# Mutating a minibinder against a SnoaL-like protein

The starting design is a helical minibinder of 74 residues that sits against its target, a SnoaL-like protein from Actinomycetes, mainly through its third and fourth helices.

Target sequence: MREKLAVVDPQAAPLAGAAAPQTAFTAGQAGDAGCDRCVAELTVAGEEFDRAFAERDYDKFISFFINENATGLGADGTVGMNRDAWGRILREYFDEPTWTLHVTPIKSVVQNCVSGQILEVVRFDSADTTITFVHVTCWLRDHDRWRVVLQTEAGPLQDTEALLAQVAAQQEAAIR

Starting binder sequence: GDEELEEEAREMARINAEKSGNPELAEAVEALMEDPELRARLLRIVKRHAERGNRGSLLMYQEFVTLANELAAK

Backbone model:
Amino acid sequence: MREKLAVVDPQAAPLAGAAAPQTAFTAGQAGDAGCDRCVAELTVAGEEFDRAFAERDYDKFISFFINENATGLGADGTVGMNRDAWGRILREYFDEPTWTLHVTPIKSVVQNCVSGQILEVVRFDSADTTITFVHVTCWLRDHDRWRVVLQTEAGPLQDTEALLAQVAAQQEAAIR
Amino acid sequence: GDEELEEEAREMARINAEKSGNPELAEAVEALMEDPELRARLLRIVKRHAERGNRGSLLMYQEFVTLANELAAK
């Protein structure tokens, strides 16, 4: 938890009340032409990652992970301490034929075109349930490709519309 | 039969409750079995996971919690 992997929130104040860490929080913000391109590339990589999962292309899906040390955290507290362990935890989804995936993008953030995070609301429709959860993925840029280093989820959520309304309200408050 | 699936549901609920630190999940599964529609969906889910040899998985957890949330919303 002591890593400098901050999600930048320009509305966040430090606990000490000082503006001390603002430079760390502004790194990789959109609005720089090079940064905008990196955000766009990350967004496309995220869509391709989600598509590989939706199409049940396990080999393509797993190929997005940066290396064997990539990590996953499931909403049930399950931890994949490496890529293969995490892949095995997720394998069941690839074997289930009846689900479809619907993704609502919320936020993509990059830092110095080196690291980035994607926040999404995911709706997973299966034969007997409709599961909605928050999907966060952490990425590194590796040889002009964005690769996943951490995949995590929070949920299931009770109501996607309520979450989207909350996000919209927060975005409106931030503009004011 | 259904009696075997109900017992498997309880076992799966116990395993997932312990893994996730959510002890209420076992109670939720008992409540789900009392609602005819949700019980039928629960037992189909349990059957699919049992056929794959899964007793505690991330997908199963998400399915159980989703059904519990649906019951609570009724």
């Amino acid at each position: 938890m002591r890593e400098k992997l901050a999600v930048v929130d320009p509305q966040a104040a430090p606990l000490a009340g000082a503006a001390a860490p603002q430079t760390a929080f502004t790194a990789g913000q959109a609005g720089d032409a090079g940064c905008d391109r990196c955000v766009a590339e990350l967004t496309v990589a995220g869509e391709e990652f989600d598509r590989a999962f939706a199409e049940r292309d396990y080999d393509k899906f797993i190929s997005f992970f940066i290396n064997e040390n990539a990590t996953g955290l499931g909403a049930d507290g399950t931890v994949g301490m490496n890529r293969d362990a995490w892949g095995r935890i997720l394998r069941e989804y690839f074997d289930e034929p009846t689900w479809t995936l619907h993704v609502t993008p919320i936020k993509s953030v990059v830092q110095n075109c080196v690291s980035g995070q994607i926040l999404e609301v995911v709706r997973f429709d299966s034969a007997d349930t409709t599961i909605t959860f928050v999907h966060v993925t952490c990425w590194l840029r590796d040889h002009d490709r964005w690769r996943v280093v951490l995949q995590t989820e929070a949920g299931p959520l009770q109501d996607t519309e309520a979450l989207l309304a909350q996000v919209a309200a927060q975005q409106e408050a931030a503009i004011r | 039969g259904d009696e075997e699936l109900e017992e498997e549901a309880r076992e799966m609920a116990r395993i997932n409750a312990e893994k996730s630190g959510n002890p209420e999940l076992a109670e939720a599964v008992e409540a789900l079995m009392e609602d005819p529609e949700l019980r039928a969906r629960l037992l189909r889910i349990v059957k699919r996971h049992a056929e794959r040899g899964n007793r505690g998985s991330l997908l199963m957890y998400q399915e159980f919690v989703t059904l519990a949330n649906e019951l609570a919303a009724k």

Arginines on binder helix 3 meet the target's acidic loop residues E96 and D128, while binder H49, N54 and S57 hydrogen bond to target E92. Helix 4 lies across target D76, Y93, I131 and E153, and helix 1 also reaches D76. All structures and outcomes here are computed, not measured.

## 1. Mutant K19Y

The predicted effect of K19Y on binding is strongly negative. K19, on binder helix 1, forms a salt bridge with target D76, whereas the mutant cannot be placed reliably on the target. A bulky, uncharged ring is probably a poor substitute beside this carboxylate. The starting design remains the running best.

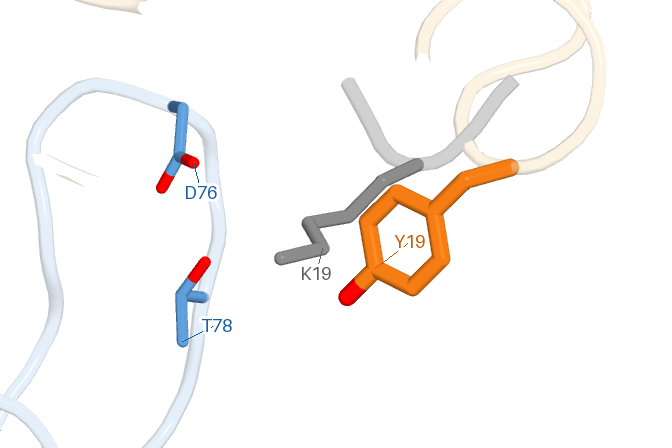
K19Y near target D76 and T78, with the old side chain gray, the new one orange and target residues blue. In every panel, a dashed line is a polar contact in that particular model; some don't hold up in repeat predictions, and the text doesn't count them.

## 2. Mutant R41M/E63G

The R41M/E63G mutant is predicted to bind much less avidly than the running best. Binder R41, on helix 3, hydrogen bonds to the backbone of target D128, and E63, on helix 4, rests against target T129. No dependable complex emerges. Methionine cannot donate that bond and glycine tends to destabilize helices, so either mutation could be responsible.

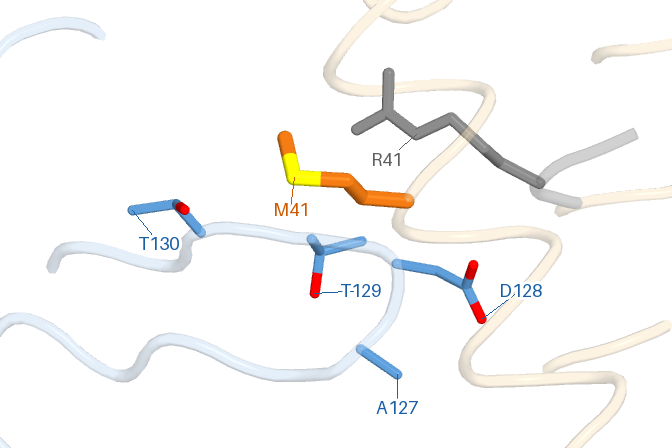
R41M, overlaid on the earlier pose, beside target D128 and T129.

## 3. Mutant K19R/Q62K

For K19R/Q62K, predicted affinity improves over the running best. Binder Q62, on helix 4, hydrogen bonds to target Y93 and E153. Lysine keeps the Y93 bond, forms a salt bridge with E153 and reaches target F133. Meanwhile, binder R19 only grazes target D76. Charge pairing at position 62 is the likelier cause, although neither mutation is tested alone. Both carry forward.

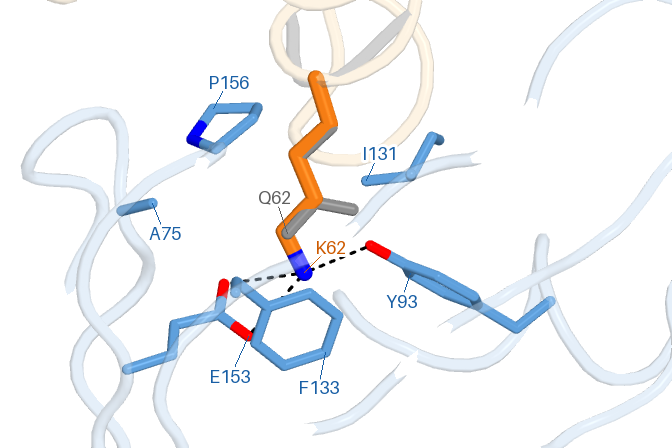
Q62K among target Y93, I131, F133 and E153.

## 4. Mutant R19F/L67R

R19F/L67R is a predicted loser for binding, by a wide margin. Binder R19 lies near target D76, and L67, on helix 4, touches target T129. The mutant's position is uncertain. A ring at position 19 recalls K19Y, but replacing leucine with a charged residue may also contribute.

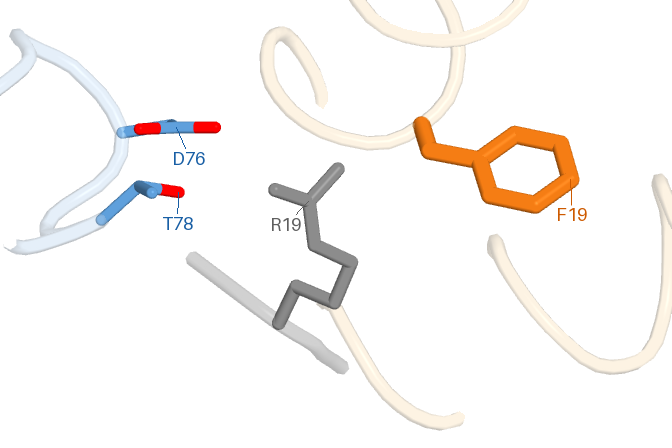
R19F, superimposed on the earlier pose, near target D76 and T78.

## 5. Mutant S20H

Relative to the running best, S20H is predicted to disfavor complex formation. On binder helix 1, histidine preserves serine's contact with target D76 and adds a hydrogen bond to its backbone. However, binder H49 loses its bond to target E92, and binder T66 leaves target I131. The larger side chain may shift how the binder sits.

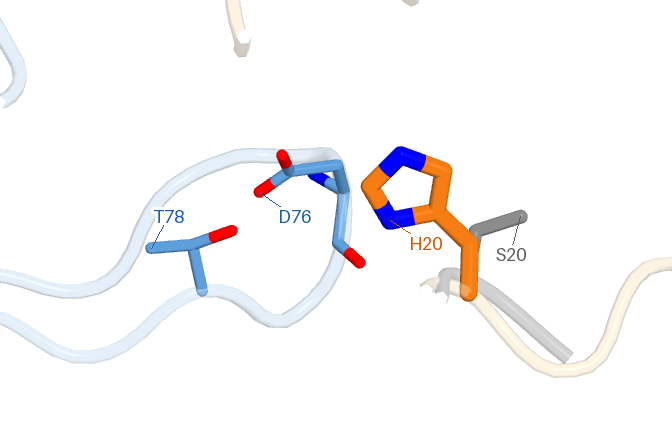
S20H beside target D76 and T78.

## 6. Mutant N54D/L59F

The computed effect of N54D/L59F on binding is strongly negative. Binder loop residue N54 hydrogen bonds to target E92, and L59, on helix 4, lies against target E92 and Y93. The mutant has no trustworthy bound arrangement. Aspartate may repel E92, but its effect cannot be separated from that of phenylalanine.

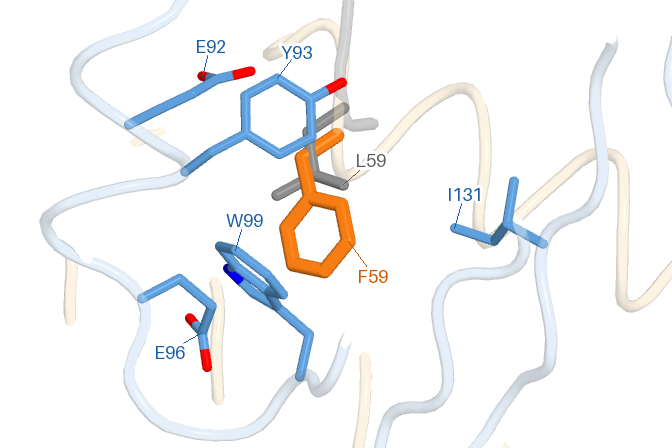
L59F among target E92, Y93 and W99.

## 7. Mutant R41H/R52N

The R41H/R52N mutant is expected to bind far less avidly than the running best. On binder helix 3, R41 holds the target's D128 backbone, and R52 forms salt bridges with target E92 and E96. Without these arginines, no convincing complex appears. The shorter, largely neutral replacements probably lack the reach and charge this acidic surface favors.

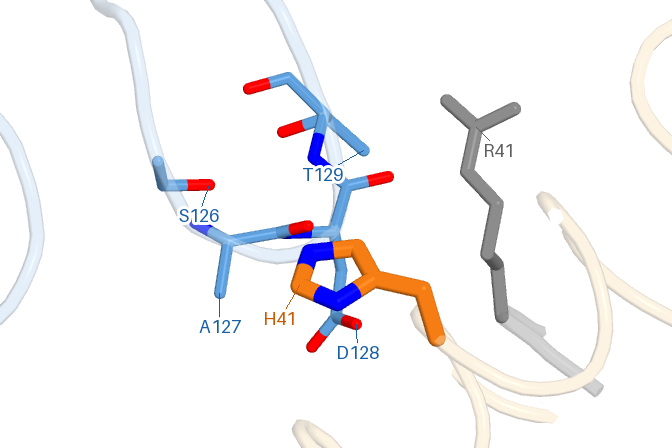
R41H, laid onto the earlier pose, near target A127 and D128.

## 8. Mutant L59Y

With L59Y, predicted affinity rises above that of the running best. Tyrosine retains leucine's contacts with target E92 and Y93 and extends to E96, W99 and I131. The larger ring appears to fill space that leucine leaves open, outweighing the lost salt bridge between binder R48 and target D128. The mutation carries forward.

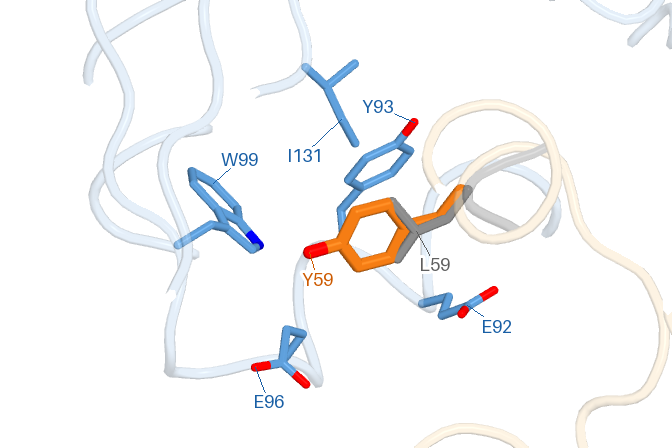
L59Y among target E92, Y93, E96, W99 and I131.

## 9. Mutant H49F

H49F is a loser for predicted binding. Phenylalanine on binder helix 3 still touches target E92 but cannot reproduce histidine's hydrogen bond, and binder S57 loses its bond to E92 too. Although binder R48 and R52 gain salt bridges, this carboxylate seems to prefer a polar neighbor.

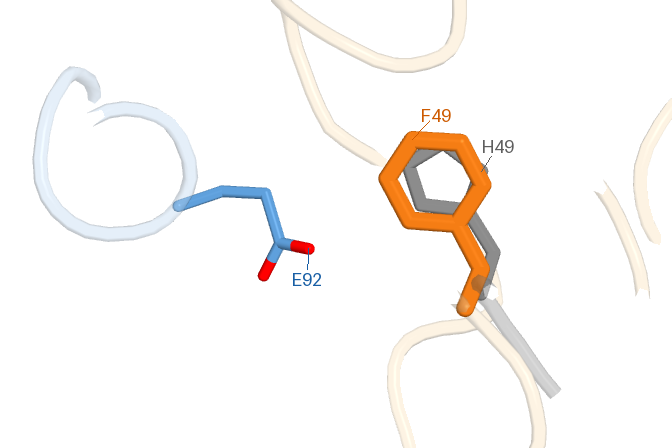
H49F beside target E92.

## 10. Mutant L58N/A72R

Compared with the running best, L58N/A72R is predicted to favor complex formation. Binder L58, early in helix 4, makes nonpolar contact with target G74, A75, D76 and I89. Asparagine instead hydrogen bonds to target D76, Y93 and E153, its amide able both to donate and to accept. Binder position 72 has no lasting target contact before or after, so the new bonds are the likelier explanation, though arginine's charge could help. Both mutations carry forward.

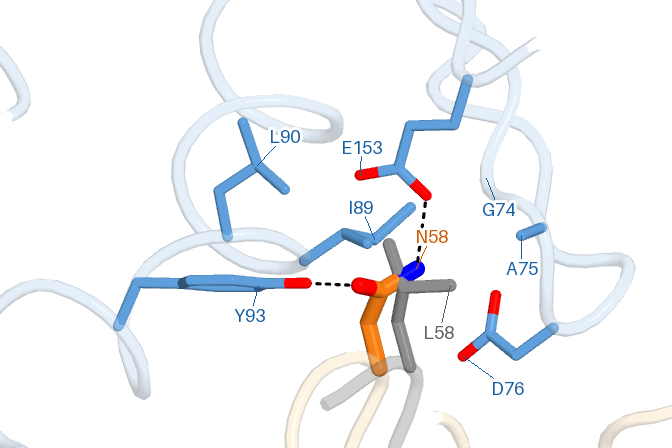
L58N among target D76, I89, Y93 and E153.

## 11. Mutant K62F/L67F

The modelled effect of K62F/L67F on binding is strongly negative. Binder F62 still meets target I131 and F133 but forfeits lysine's salt bridge to E153 and hydrogen bond to Y93. Binder F67 loses leucine's contact with target T129. Nonpolar packing apparently cannot replace the polar links, though both mutations may share the cost.

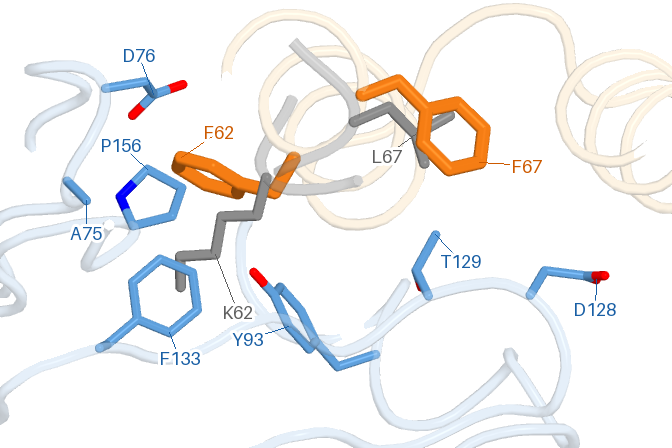
K62F and L67F with target Y93, T129 and F133.

## 12. Mutant N58D

The N58D mutant is predicted to bind less avidly than the running best. Aspartate hydrogen bonds to target Y93 and the backbone of A75 and D76, but brings negative charge close to D76 and E153, both bonding partners of asparagine. Because the two side chains are nearly identical in shape, repulsion is the probable cause.

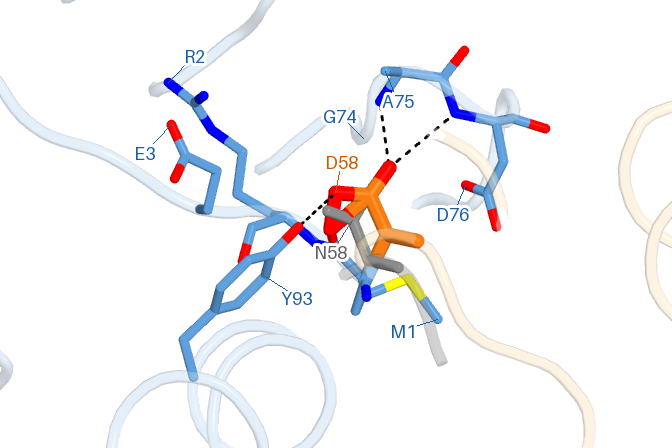
N58D near target A75, D76 and Y93.

## 13. Mutant R48I

With R48I, predicted affinity declines steeply from the running best. R48, on binder helix 3, forms salt bridges with target E96 and D128, whereas isoleucine makes no persistent contact. Spanning these acidic loops seems to require a long, positive side chain.

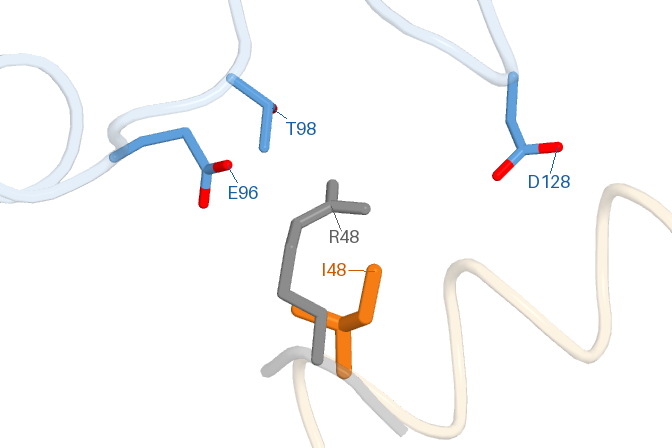
R48I with target E96, T98 and D128.

## 14. Mutant R19K/Y59M

R19K/Y59M loses to the running best in predicted binding. Binder K19 preserves the salt bridge with target D76. Binder M59 gains backbone hydrogen bonds to target E92 and Y93 but lacks tyrosine's contacts with W99 and I131. Losing the ring is the more plausible cause, though it is not isolated here.

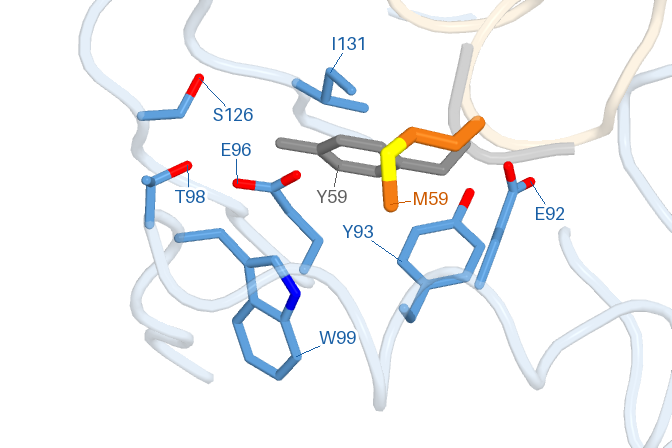
Y59M among target Y93, E96, W99 and I131.

## 15. Mutant Y59W

Relative to the running best, Y59W is predicted to leave complex formation about the same. Tryptophan keeps contact with target Y93, E96 and W99, gaining E92 and F124 but losing I131. Binder R48 also loses its salt bridge to target E96. Gains and losses appear to balance, and tyrosine stays.

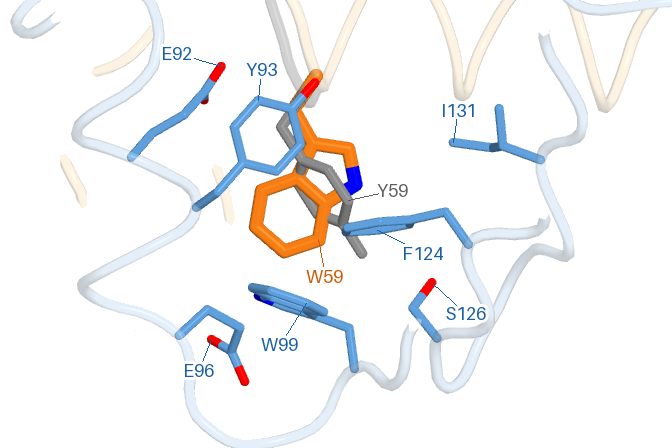
Y59W among target Y93, W99, F124 and I131.

## 16. Mutant K62I/T66L

The predicted effect of K62I/T66L on binding is strongly negative. On binder helix 4, K62 bonds to target Y93 and E153, while T66 only skims the surface around target I131. The mutant finds no reliable placement. Losing lysine's charge is a plausible cause, as with K62F, but leucine may also crowd the interface.

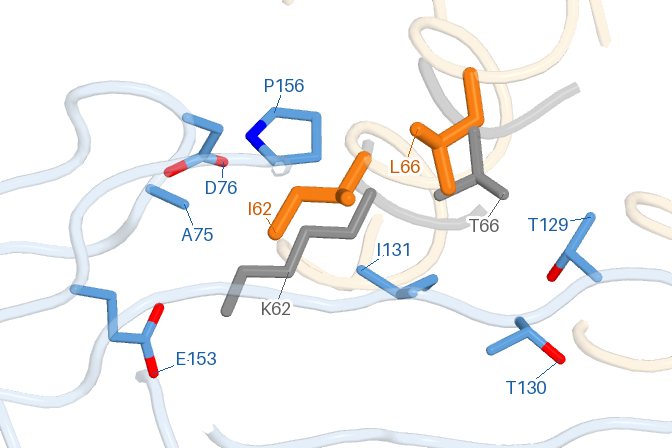
K62I and T66L near target T129, I131 and E153.

## The final design and what the target wants

The overall best is mutant 10, which carries K19R, L58N, L59Y, Q62K and A72R. It is predicted to bind far better than the starting design, with a confidently modelled interface.

Final binder sequence: GDEELEEEAREMARINAERSGNPELAEAVEALMEDPELRARLLRIVKRHAERGNRGSNYMYKEFVTLANELRAK

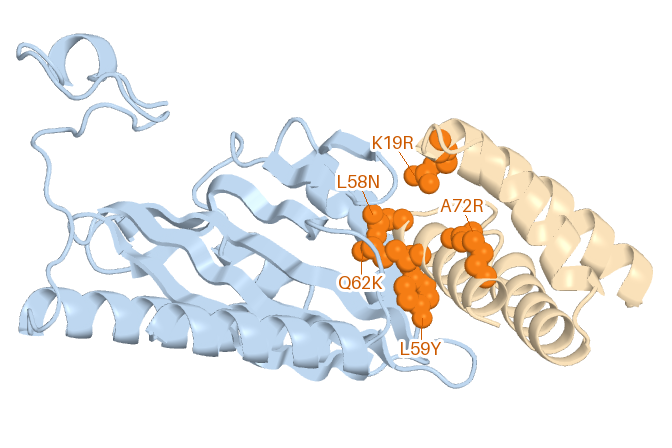
The final complex, with the target pale blue, the binder pale orange and side chains changed from the start as orange spheres.

The predictions favor a binder that meets this acidic site with positive charges and hydrogen bond donors. On helix 3, that means arginine at 48, and probably at 41 and 52, facing target E92, E96 and D128. On helix 4, they favor a neutral amide at 58 between target D76 and E153, tyrosine or tryptophan at 59 against target Y93 and W99, and lysine at 62 paired with target E153. Binder position 19 appears to accept lysine or arginine.

They disfavor an acid at binder position 58, and possibly 54, bulky rings at 19 and 20, and nonpolar replacements at 48, 49 and probably 62. Added bulk appears useful where it reaches the target's aromatic residues without sacrificing the polar bonds that position already makes.